A phenylalanine on one of the target's helices sits at the heart of this binding site, with side chains from several parts of the binder gathered around it. The target is a tetracycline repressor-like C-terminal domain-containing protein from Streptomycetaceae, and the binder is a 90-residue minibinder. Every structure and binding effect described here is computed, not measured.

Target sequence: MGYPFQSADRSRTLWDPALSVGQTYVALARKVGEQYGLPTGLTENERLGGSDVDLTVFQQFTQGVYDRYCSTNNFVLHGLLRGLLLTSIVILEKGGGSVARNHQWEGGLLDDLDAYVRAMWTD

Starting binder: MYEEMENALKAIAKEYGVDDDQFEQALVVVFLQAILAFGNRLPDDFELDDDVTLEEIFNALAGDDPEEMAEDMEEMFRNMLDDYFHHHHH

Folding the sequences together gives this model.
């Protein structure tokens, strides 16, 4: 059984990973959101499983993670935020949103995005 | 195949001056990225509990093609390190 991430109107499935993967993403996103004061926009659907995604709130969440990723100097935190951020951007773009790329330096972050998209949606 | 992949990641880490303690942390972090990126390859009932090892996670992600997964992990690891170390040279 998977863990579908669906737009709030349920018109689109944005990401449908294995159950444990989706639960891990939600736990990570909520913990990082608590740390930085960022609501995630993710609401667990107890009846159908998975999460409903409020794309307006989730866009702001993803932007906030992007801003923190671009500003942190901690080696481990940078890597953790990178994984969370890339996954969040793929979900957000599937829903028609994007982050504002307002930092001079984001490294090679978006060089990996195409590969990330292929990995997440392969098959 | 897991041990060969881990050794390759360690060699990549050395290219960037990452010491053994940082490597152990980076290894866990890149596995978290791989779980998120490649999670559609895991069985729906695969559990990420306290007892699961990185090798078990690798084998579950790899399925029938461990060489391809190892190559994907190496690329992901290199890109993660490139992003960090080039971030501080701008």
């Amino acid at each position: 059984m998977g863990y579908p991430f669906q737009s709030a109107d349920r018109s689109r499935t944005l990401w449908d990973p294995a159950l444990s993967v989706g639960q891990t993403y939600v736990a990570l996103a909520r913990k990082v959101g608590e740390q930085y004061g960022l609501p995630t926009g993710l609401t667990e659907n107890e009846r159908l499983g998975g999460s409903d995604v409020d794309l307006t709130v989730f866009q702001q969440f993803t932007q906030g993670v992007y801003d923190r990723y671009c500003s942190t100097n901690n080696f481990v935190l940078h890597g953790l935020l990178r994984g969370l951020l890339l996954t969040s951007i793929v979900i957000l773009e599937k829903g028609g949103g994007s982050v504002a790329r307002n930092h001079q330096w984001e490294g090679g972050l978006l060089d990996d995005l195409d590969a990330y998209v292929r990995a997440m949606w392969t098959d | 195949m897991y041990e060969e992949m881990e050794n390759a990641l360690k060699a990549i880490a050395k290219e960037y001056g990452v010491d053994d303690d940082q490597f152990e942390q980076a290894l866990v972090v890149v596995f978290l990225q791989a779980i998120l990126a490649f999670g559609n390859r895991l069985p729906d009932d695969f559990e990420l509990d306290d007892d699961v090892t990185l090798e078990e996670i690798f084998n579950a992600l790899a399925g029938d093609d461990p060489e391809e997964m190892a190559e994907d992990m190496e690329e992901m690891f290199r890109n993660m390190l490139d992003d960090y170390f080039h971030h501080h040279h701008h």

That phenylalanine is the target's F75. The binder meets the target mainly through its second and fourth helices. Each variant changes the binder alone and is compared with the current lead, the best design up to that point.

## Variant 1: M76W

Binder M76, on helix 4, only grazes target Y116. In the prediction, M76W seems not to matter for binding, and the starting design remains the lead. The tryptophan rests against target A115 and Y116, but binder D83 loses a hydrogen bond to target Y69, so gains and losses may cancel.

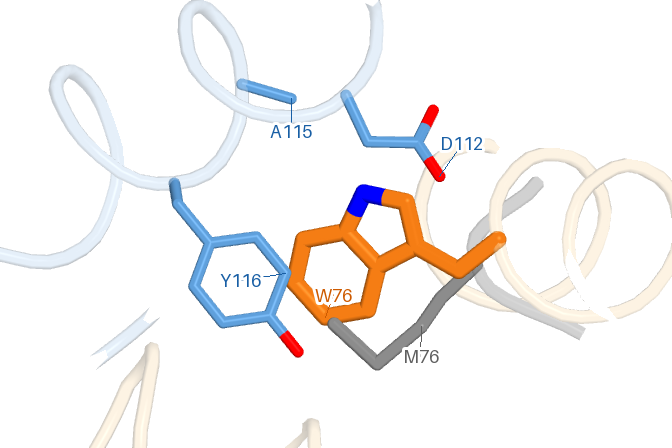
M76W with target D112, A115 and Y116, showing the old side chain in gray, the new one in orange and target residues in blue. Only one of the repeated predictions is pictured each time, with dashes for its possible hydrogen bonds; only those that persist from model to model count as bonds in the text.

## Variant 2: Q22K

Binder Q22, on helix 2, lies against target F75. Q22K makes no real difference to predicted engagement of the target and is not kept. Lysine touches the same ring, probably because both side chains offer it a stretch of methylene groups.

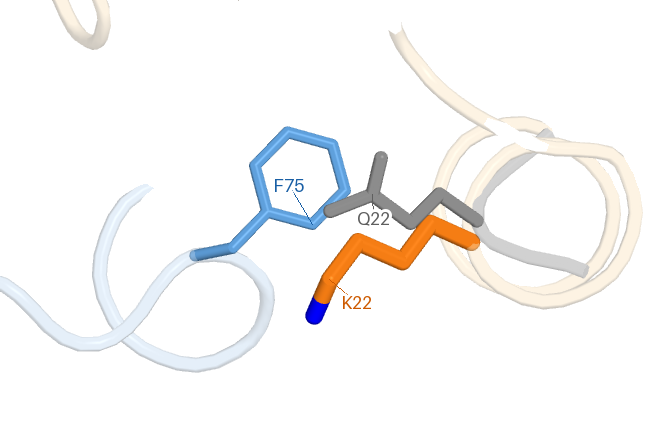
Q22K beside target F75.

## Variant 3: A26S

One helical turn along, binder A26 also meets target F75. With A26S in place, the binder is predicted to roughly match the current lead, which stays. Serine preserves the contact, suggesting that this spot accepts a small side chain with or without a hydroxyl.

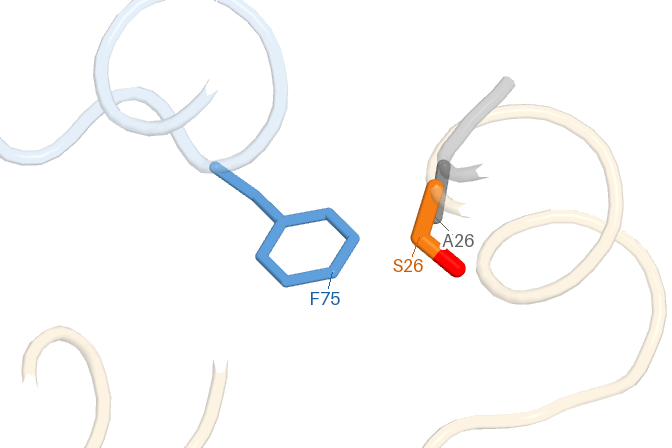
A26S beside target F75.

## Variant 4: L36F

Binder L36, on helix 2, sits against target Y25 and G83. Predicted affinity for the L36F variant rises sharply, and it becomes the lead. Phenylalanine keeps those neighbors and also reaches target T24, L28 and T87. Glycine has no side chain, so G83 leaves room on its helix, and the ring likely fills a hollow that leucine only partly occupies.

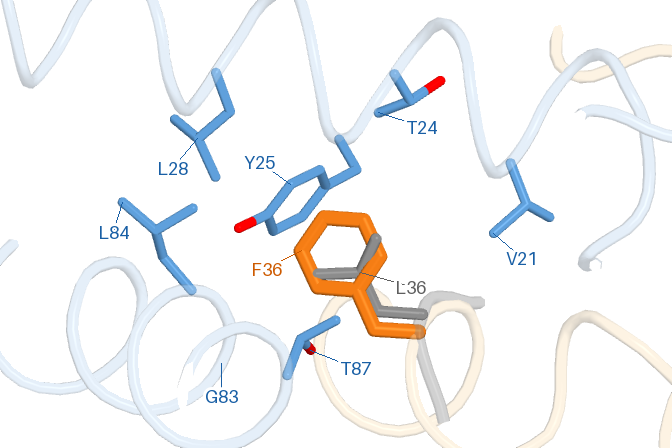
L36F among target T24, Y25, L28, G83 and T87.

## Variant 5: A37S

The next binder residue, A37, touches target Y116. Introduced into the current lead, A37S produces a large loss in predicted binding and is dropped. Serine still touches Y116, so the contacts do not explain the loss. A hydroxyl may be costly to bury here, and serine also favors a helix less than alanine does.

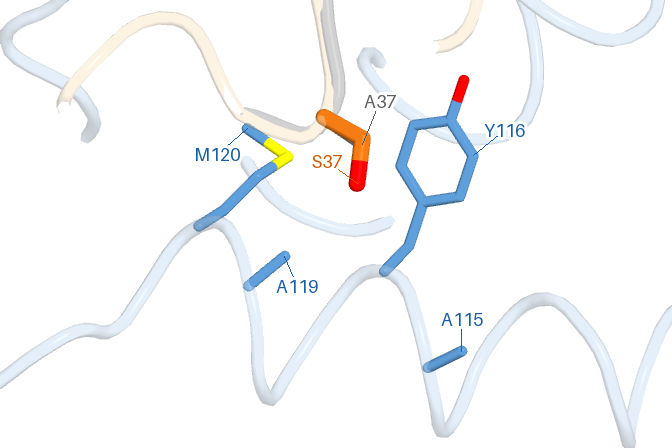
A37S near target A115, Y116, A119 and M120.

## Variant 6: G39L, D83N and H88L

Binder G39 makes a backbone hydrogen bond with target A18. On helix 4, binder D83 forms a salt bridge with target R82 and a hydrogen bond to the L109 backbone, while binder H88 touches target C70 and H78.

Think of G39L, D83N and H88L together as a major downgrade to predicted binding, and one that is not kept. No reliable bound structure emerges. Added bulk at 39 and the missing charge at 83 are both plausible causes, but this variant cannot separate them from each other or from H88L.

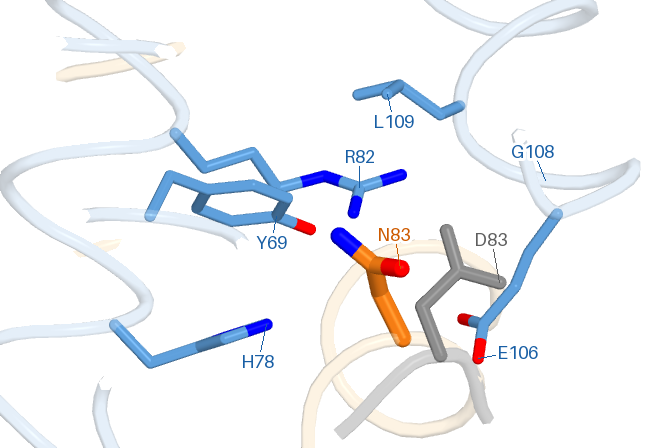
D83N laid onto the earlier design's pose, near target Y69, H78, R82 and L109.

## Variant 7: D21E, A37K and Y84F

Binder D21 has no consistent target contact, and A37 touches target Y116. Binder Y84 lies against target N73, F75 and H78, hydrogen bonding to the N73 backbone.

In the model, D21E, A37K and Y84F together seem to help binding, and all three enter the lead. E21 still has no steady partner. K37 spreads across target A115, Y116 and A119, probably using the hydrocarbon part of its chain. F84 gives up the hydrogen bond but keeps its neighbors and adds target N74. Broader packing may explain the gain, though no single change can be credited.

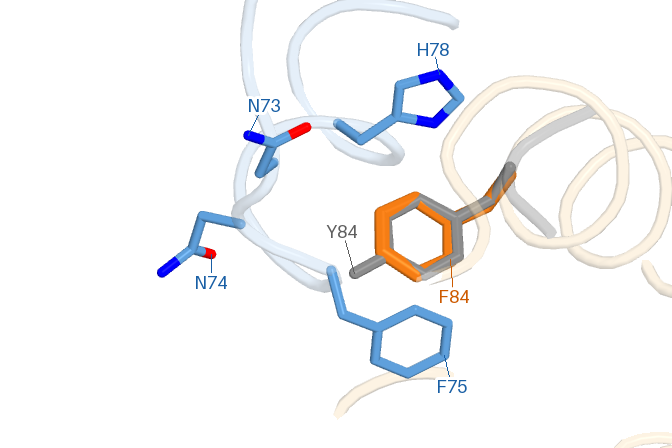
Y84F among target N73, N74, F75 and H78.

## Variant 8: I35L

Binder I35, on helix 2, brushes target V21 and T24. The predicted outcome of I35L is improved engagement of the target, and the change is carried forward. Leucine only skims V21, so its own contacts do not explain the gain. It may suit the helix better than beta-branched isoleucine. Farther away, binder H87 picks up a contact with target W105.

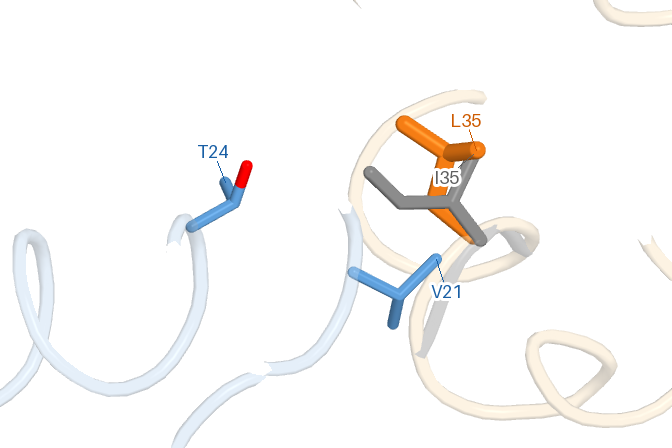
I35L beside target V21 and T24.

## Variant 9: Q22F, L32F and K37W

On the binder's helix 2, Q22 touches target F75, L32 lightly meets T24, L28 and L80, and K37 covers A115, Y116 and A119.

With Q22F, L32F and K37W in place, the binder is predicted to fall far short of the current lead, which stays. F22 retains its partner, F32 presses more closely on its neighbors, and W37 also reaches target L86. However, binder V18, V29 and F36 lose touch with target F75, L80 and T87, respectively. The added rings may collectively push the helix out of its best fit.

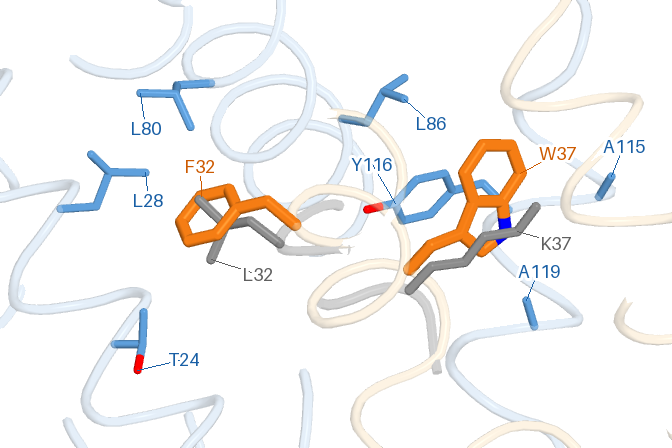
K37W and L32F with target T24, L28, L80, L86, A115, Y116 and A119.

## Variant 10: D83P, F84Y and F85Y

On the binder's helix 4, D83 pairs with target R82 and hydrogen bonds to the G108 backbone. Binder F84 nestles against target N73, N74, F75 and H78, while F85 just grazes F75.

Predicted affinity for the D83P, F84Y and F85Y variant drops steeply, and it is set aside. P83 touches only target G107, Y84 regains its bond to the N73 backbone, and Y85 has no steady contact. Proline is a natural suspect because it removes the salt bridge and tends to disrupt helices, but it is not tested alone.

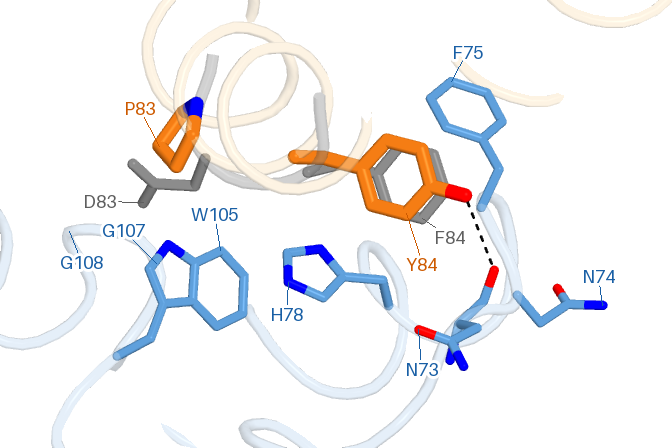
D83P and F84Y near target N73, F75, H78, G107 and G108.

## Variant 11: G39A

Binder G39 lies close enough to target A18 for their backbones to hydrogen bond. Introduced into the current lead, G39A produces a loss in predicted binding and is not kept. The new methyl group touches target P17 and V21, but the backbone bond disappears. Even this small side chain seems to prevent the close approach that glycine allows.

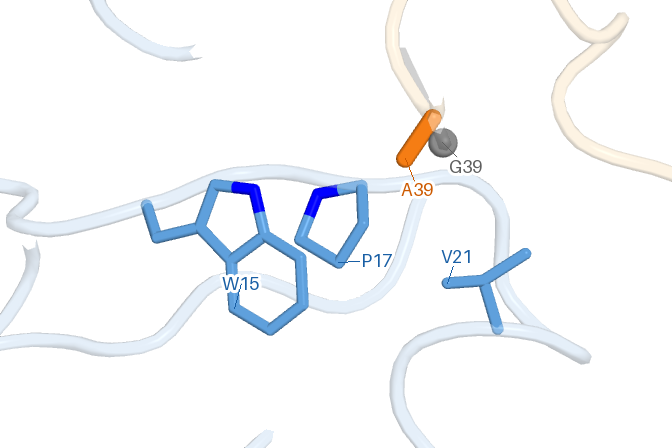
G39A near target W15, P17 and V21.

## Variant 12: F84I

Binder F84 contacts target N73, N74, F75 and H78. Think of F84I as a downgrade to predicted binding, so phenylalanine stays. Isoleucine retains F75 and H78 but loses both asparagines. Being nonpolar is apparently not enough here, and the reach and flat face of a ring probably matter too.

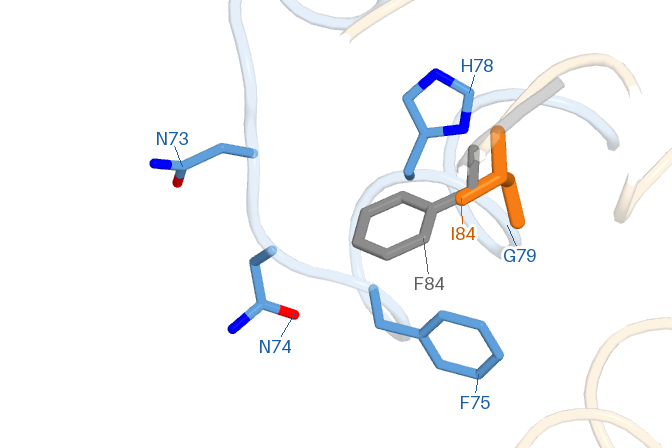
F84I among target N73, N74, F75 and H78.

## Variant 13: F36L

Binder F36 spans target T24, Y25, L28, G83 and T87. Reversing the earlier change with F36L seems to hurt binding in the model, and the lead is unchanged. Leucine holds on to Y25 alone. The comparison now favors phenylalanine in two different backgrounds, supporting the idea that this hollow needs the larger side chain.

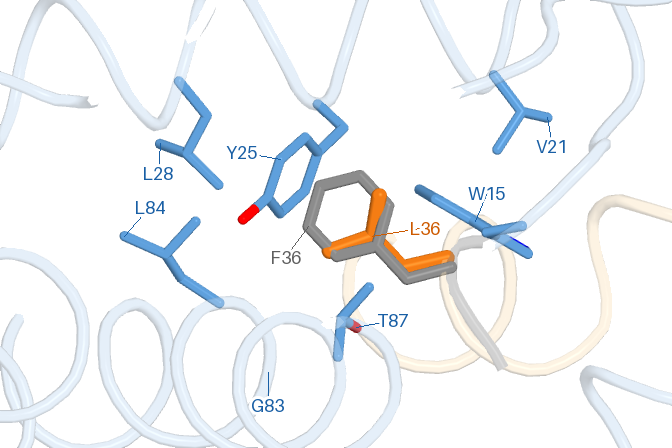
F36L near target Y25, L28, G83 and T87.

## Variant 14: G39R

Binder G39 meets target A18 backbone to backbone. The predicted outcome of G39R is a severe loss of engagement, and the change is discarded. The model finds no dependable binding arrangement. Where alanine already carries a cost, arginine is probably far too large, which would also fit the result for the variant containing G39L.

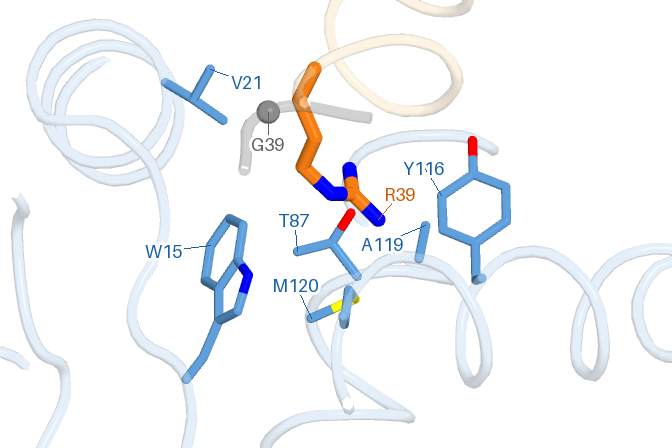
G39R with target W15, V21, T87, Y116, A119 and M120.

## Variant 15: L32A, Q33R and N79H

Binder L32 brushes target T24, L28 and L80. Binder Q33 rests on target G83 and hydrogen bonds to the G79 backbone, while binder N79 hydrogen bonds to target D112.

With L32A, Q33R and N79H in place, the binder is predicted to perform far below the current lead, and none is kept. No trustworthy pose is available to inspect. Arginine might crowd the target helix or be repelled by target R82, but the other changes could contribute as well.

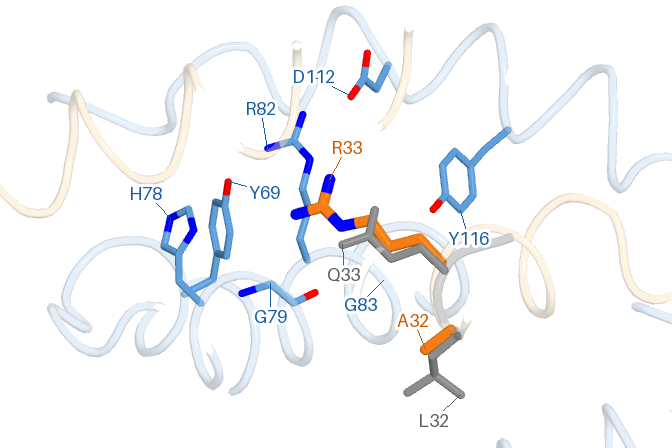
Q33R and L32A laid onto the earlier design's pose, near target G79, R82, G83 and Y116.

## Variant 16: Q33Y, F36L and K37Q

Along the binder's helix 2, Q33 bonds to the backbone of target G79, F36 fills the hollow by G83, and K37 lies across A115, Y116 and A119.

Predicted affinity for the Q33Y, F36L and K37Q variant falls sharply, and the lead stays. Again the model cannot place the binder with confidence. F36L alone costs less than this, so Q33Y, K37Q or both probably add to the damage.

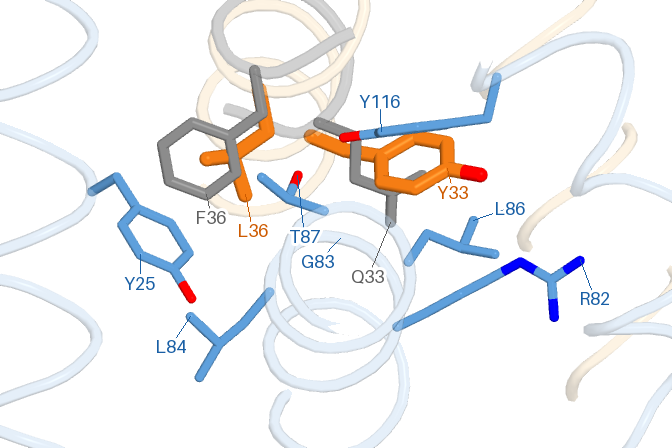
F36L and Q33Y with target Y25, R82, G83, T87 and Y116.

## Variant 17: K37F

Binder K37 covers target A115, Y116 and A119. Introduced into the current lead, K37F produces a large loss in predicted binding and is dropped. The ring touches the same residues, though neighboring binder F38 loses target A119. Contacts alone say little about why. A rigid ring may fit less easily than small alanine or flexible lysine, consistent with the variant containing K37W.

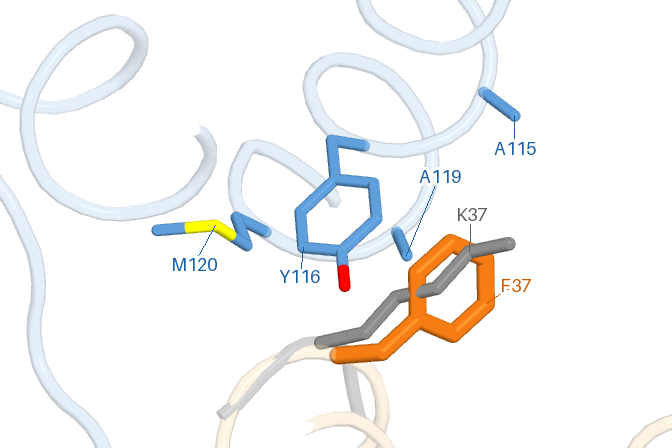
K37F against target A115, Y116 and A119.

## Variant 18: N79I, M80L and H87Y

On the binder's helix 4, N79 hydrogen bonds to target D112, M80 lies on target G79 and R82, and H87 meets target W105.

Think of N79I, M80L and H87Y as a combined downgrade to predicted binding, with none carried forward. I79 cannot make the side-chain hydrogen bond, L80 only skims target G79, and Y87 has no steady partner. All three positions loosen, so the loss may be shared.

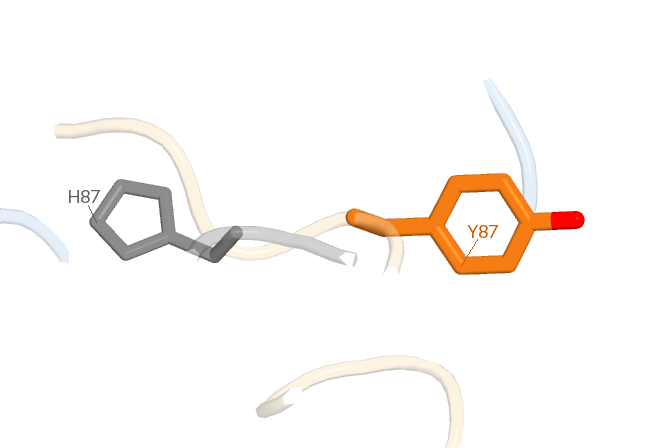
H87Y with the old binder laid onto the new pose, where no target residue is close enough to be drawn.

## Variant 19: F84E

Binder F84 sits against target N73, N74, F75 and H78. In the prediction, F84E seems to hurt binding badly, and it is not kept. No convincing complex is modelled. Glutamate removes the ring and puts a charge where it would likely be partly buried, which could explain why it fares worse than isoleucine.

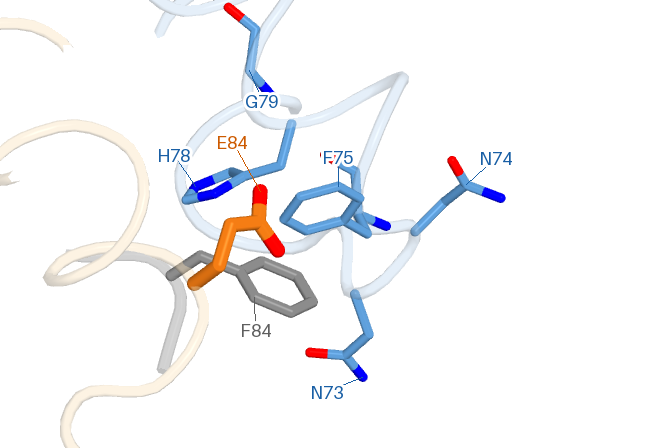
F84E with target N73, N74, F75, H78 and G79.

## What the target wants

The best design is variant 8, carrying D21E, I35L, L36F, A37K and Y84F. It has a confidently modelled interface and is predicted to bind far better than the start.

Final binder: MYEEMENALKAIAKEYGVDDEQFEQALVVVFLQALFKFGNRLPDDFELDDDVTLEEIFNALAGDDPEEMAEDMEEMFRNMLDDFFHHHHH

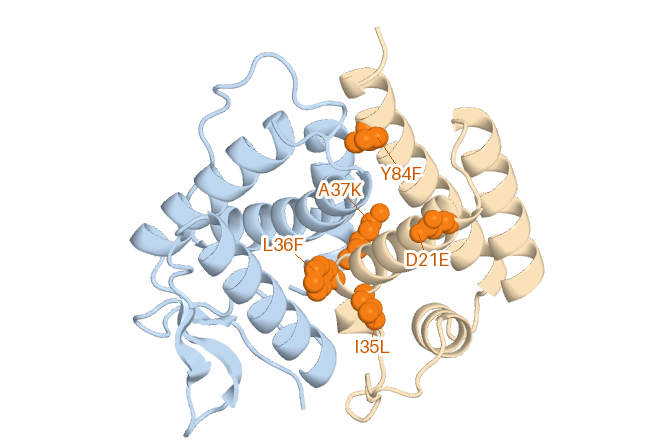
The final complex, with the target in pale blue, the binder in pale orange and side chains that differ from the start as orange spheres.

The predictions favor phenylalanine at binder position 36, filling the hollow around target Y25, L28 and G83, and an aromatic ring at binder 84, against target F75 and H78. They favor glycine at binder 39, where the backbones meet, and leucine over isoleucine at 35. At binder 37, alanine and lysine both appear in leads, while serine and phenylalanine score poorly. Positions 22 and 26 tolerate the modest changes tried singly.

The predictions also favor keeping the binder's polar contacts: Q33 with the backbone of target G79, N79 with target D112, and D83 with target R82. That evidence is weaker, because these residues are only changed in combinations. Avoid a side chain at 39, an acidic residue at 84, and the assumption that more contact always helps. Against this target, added bulk is predicted to pay off where a hollow is waiting for it.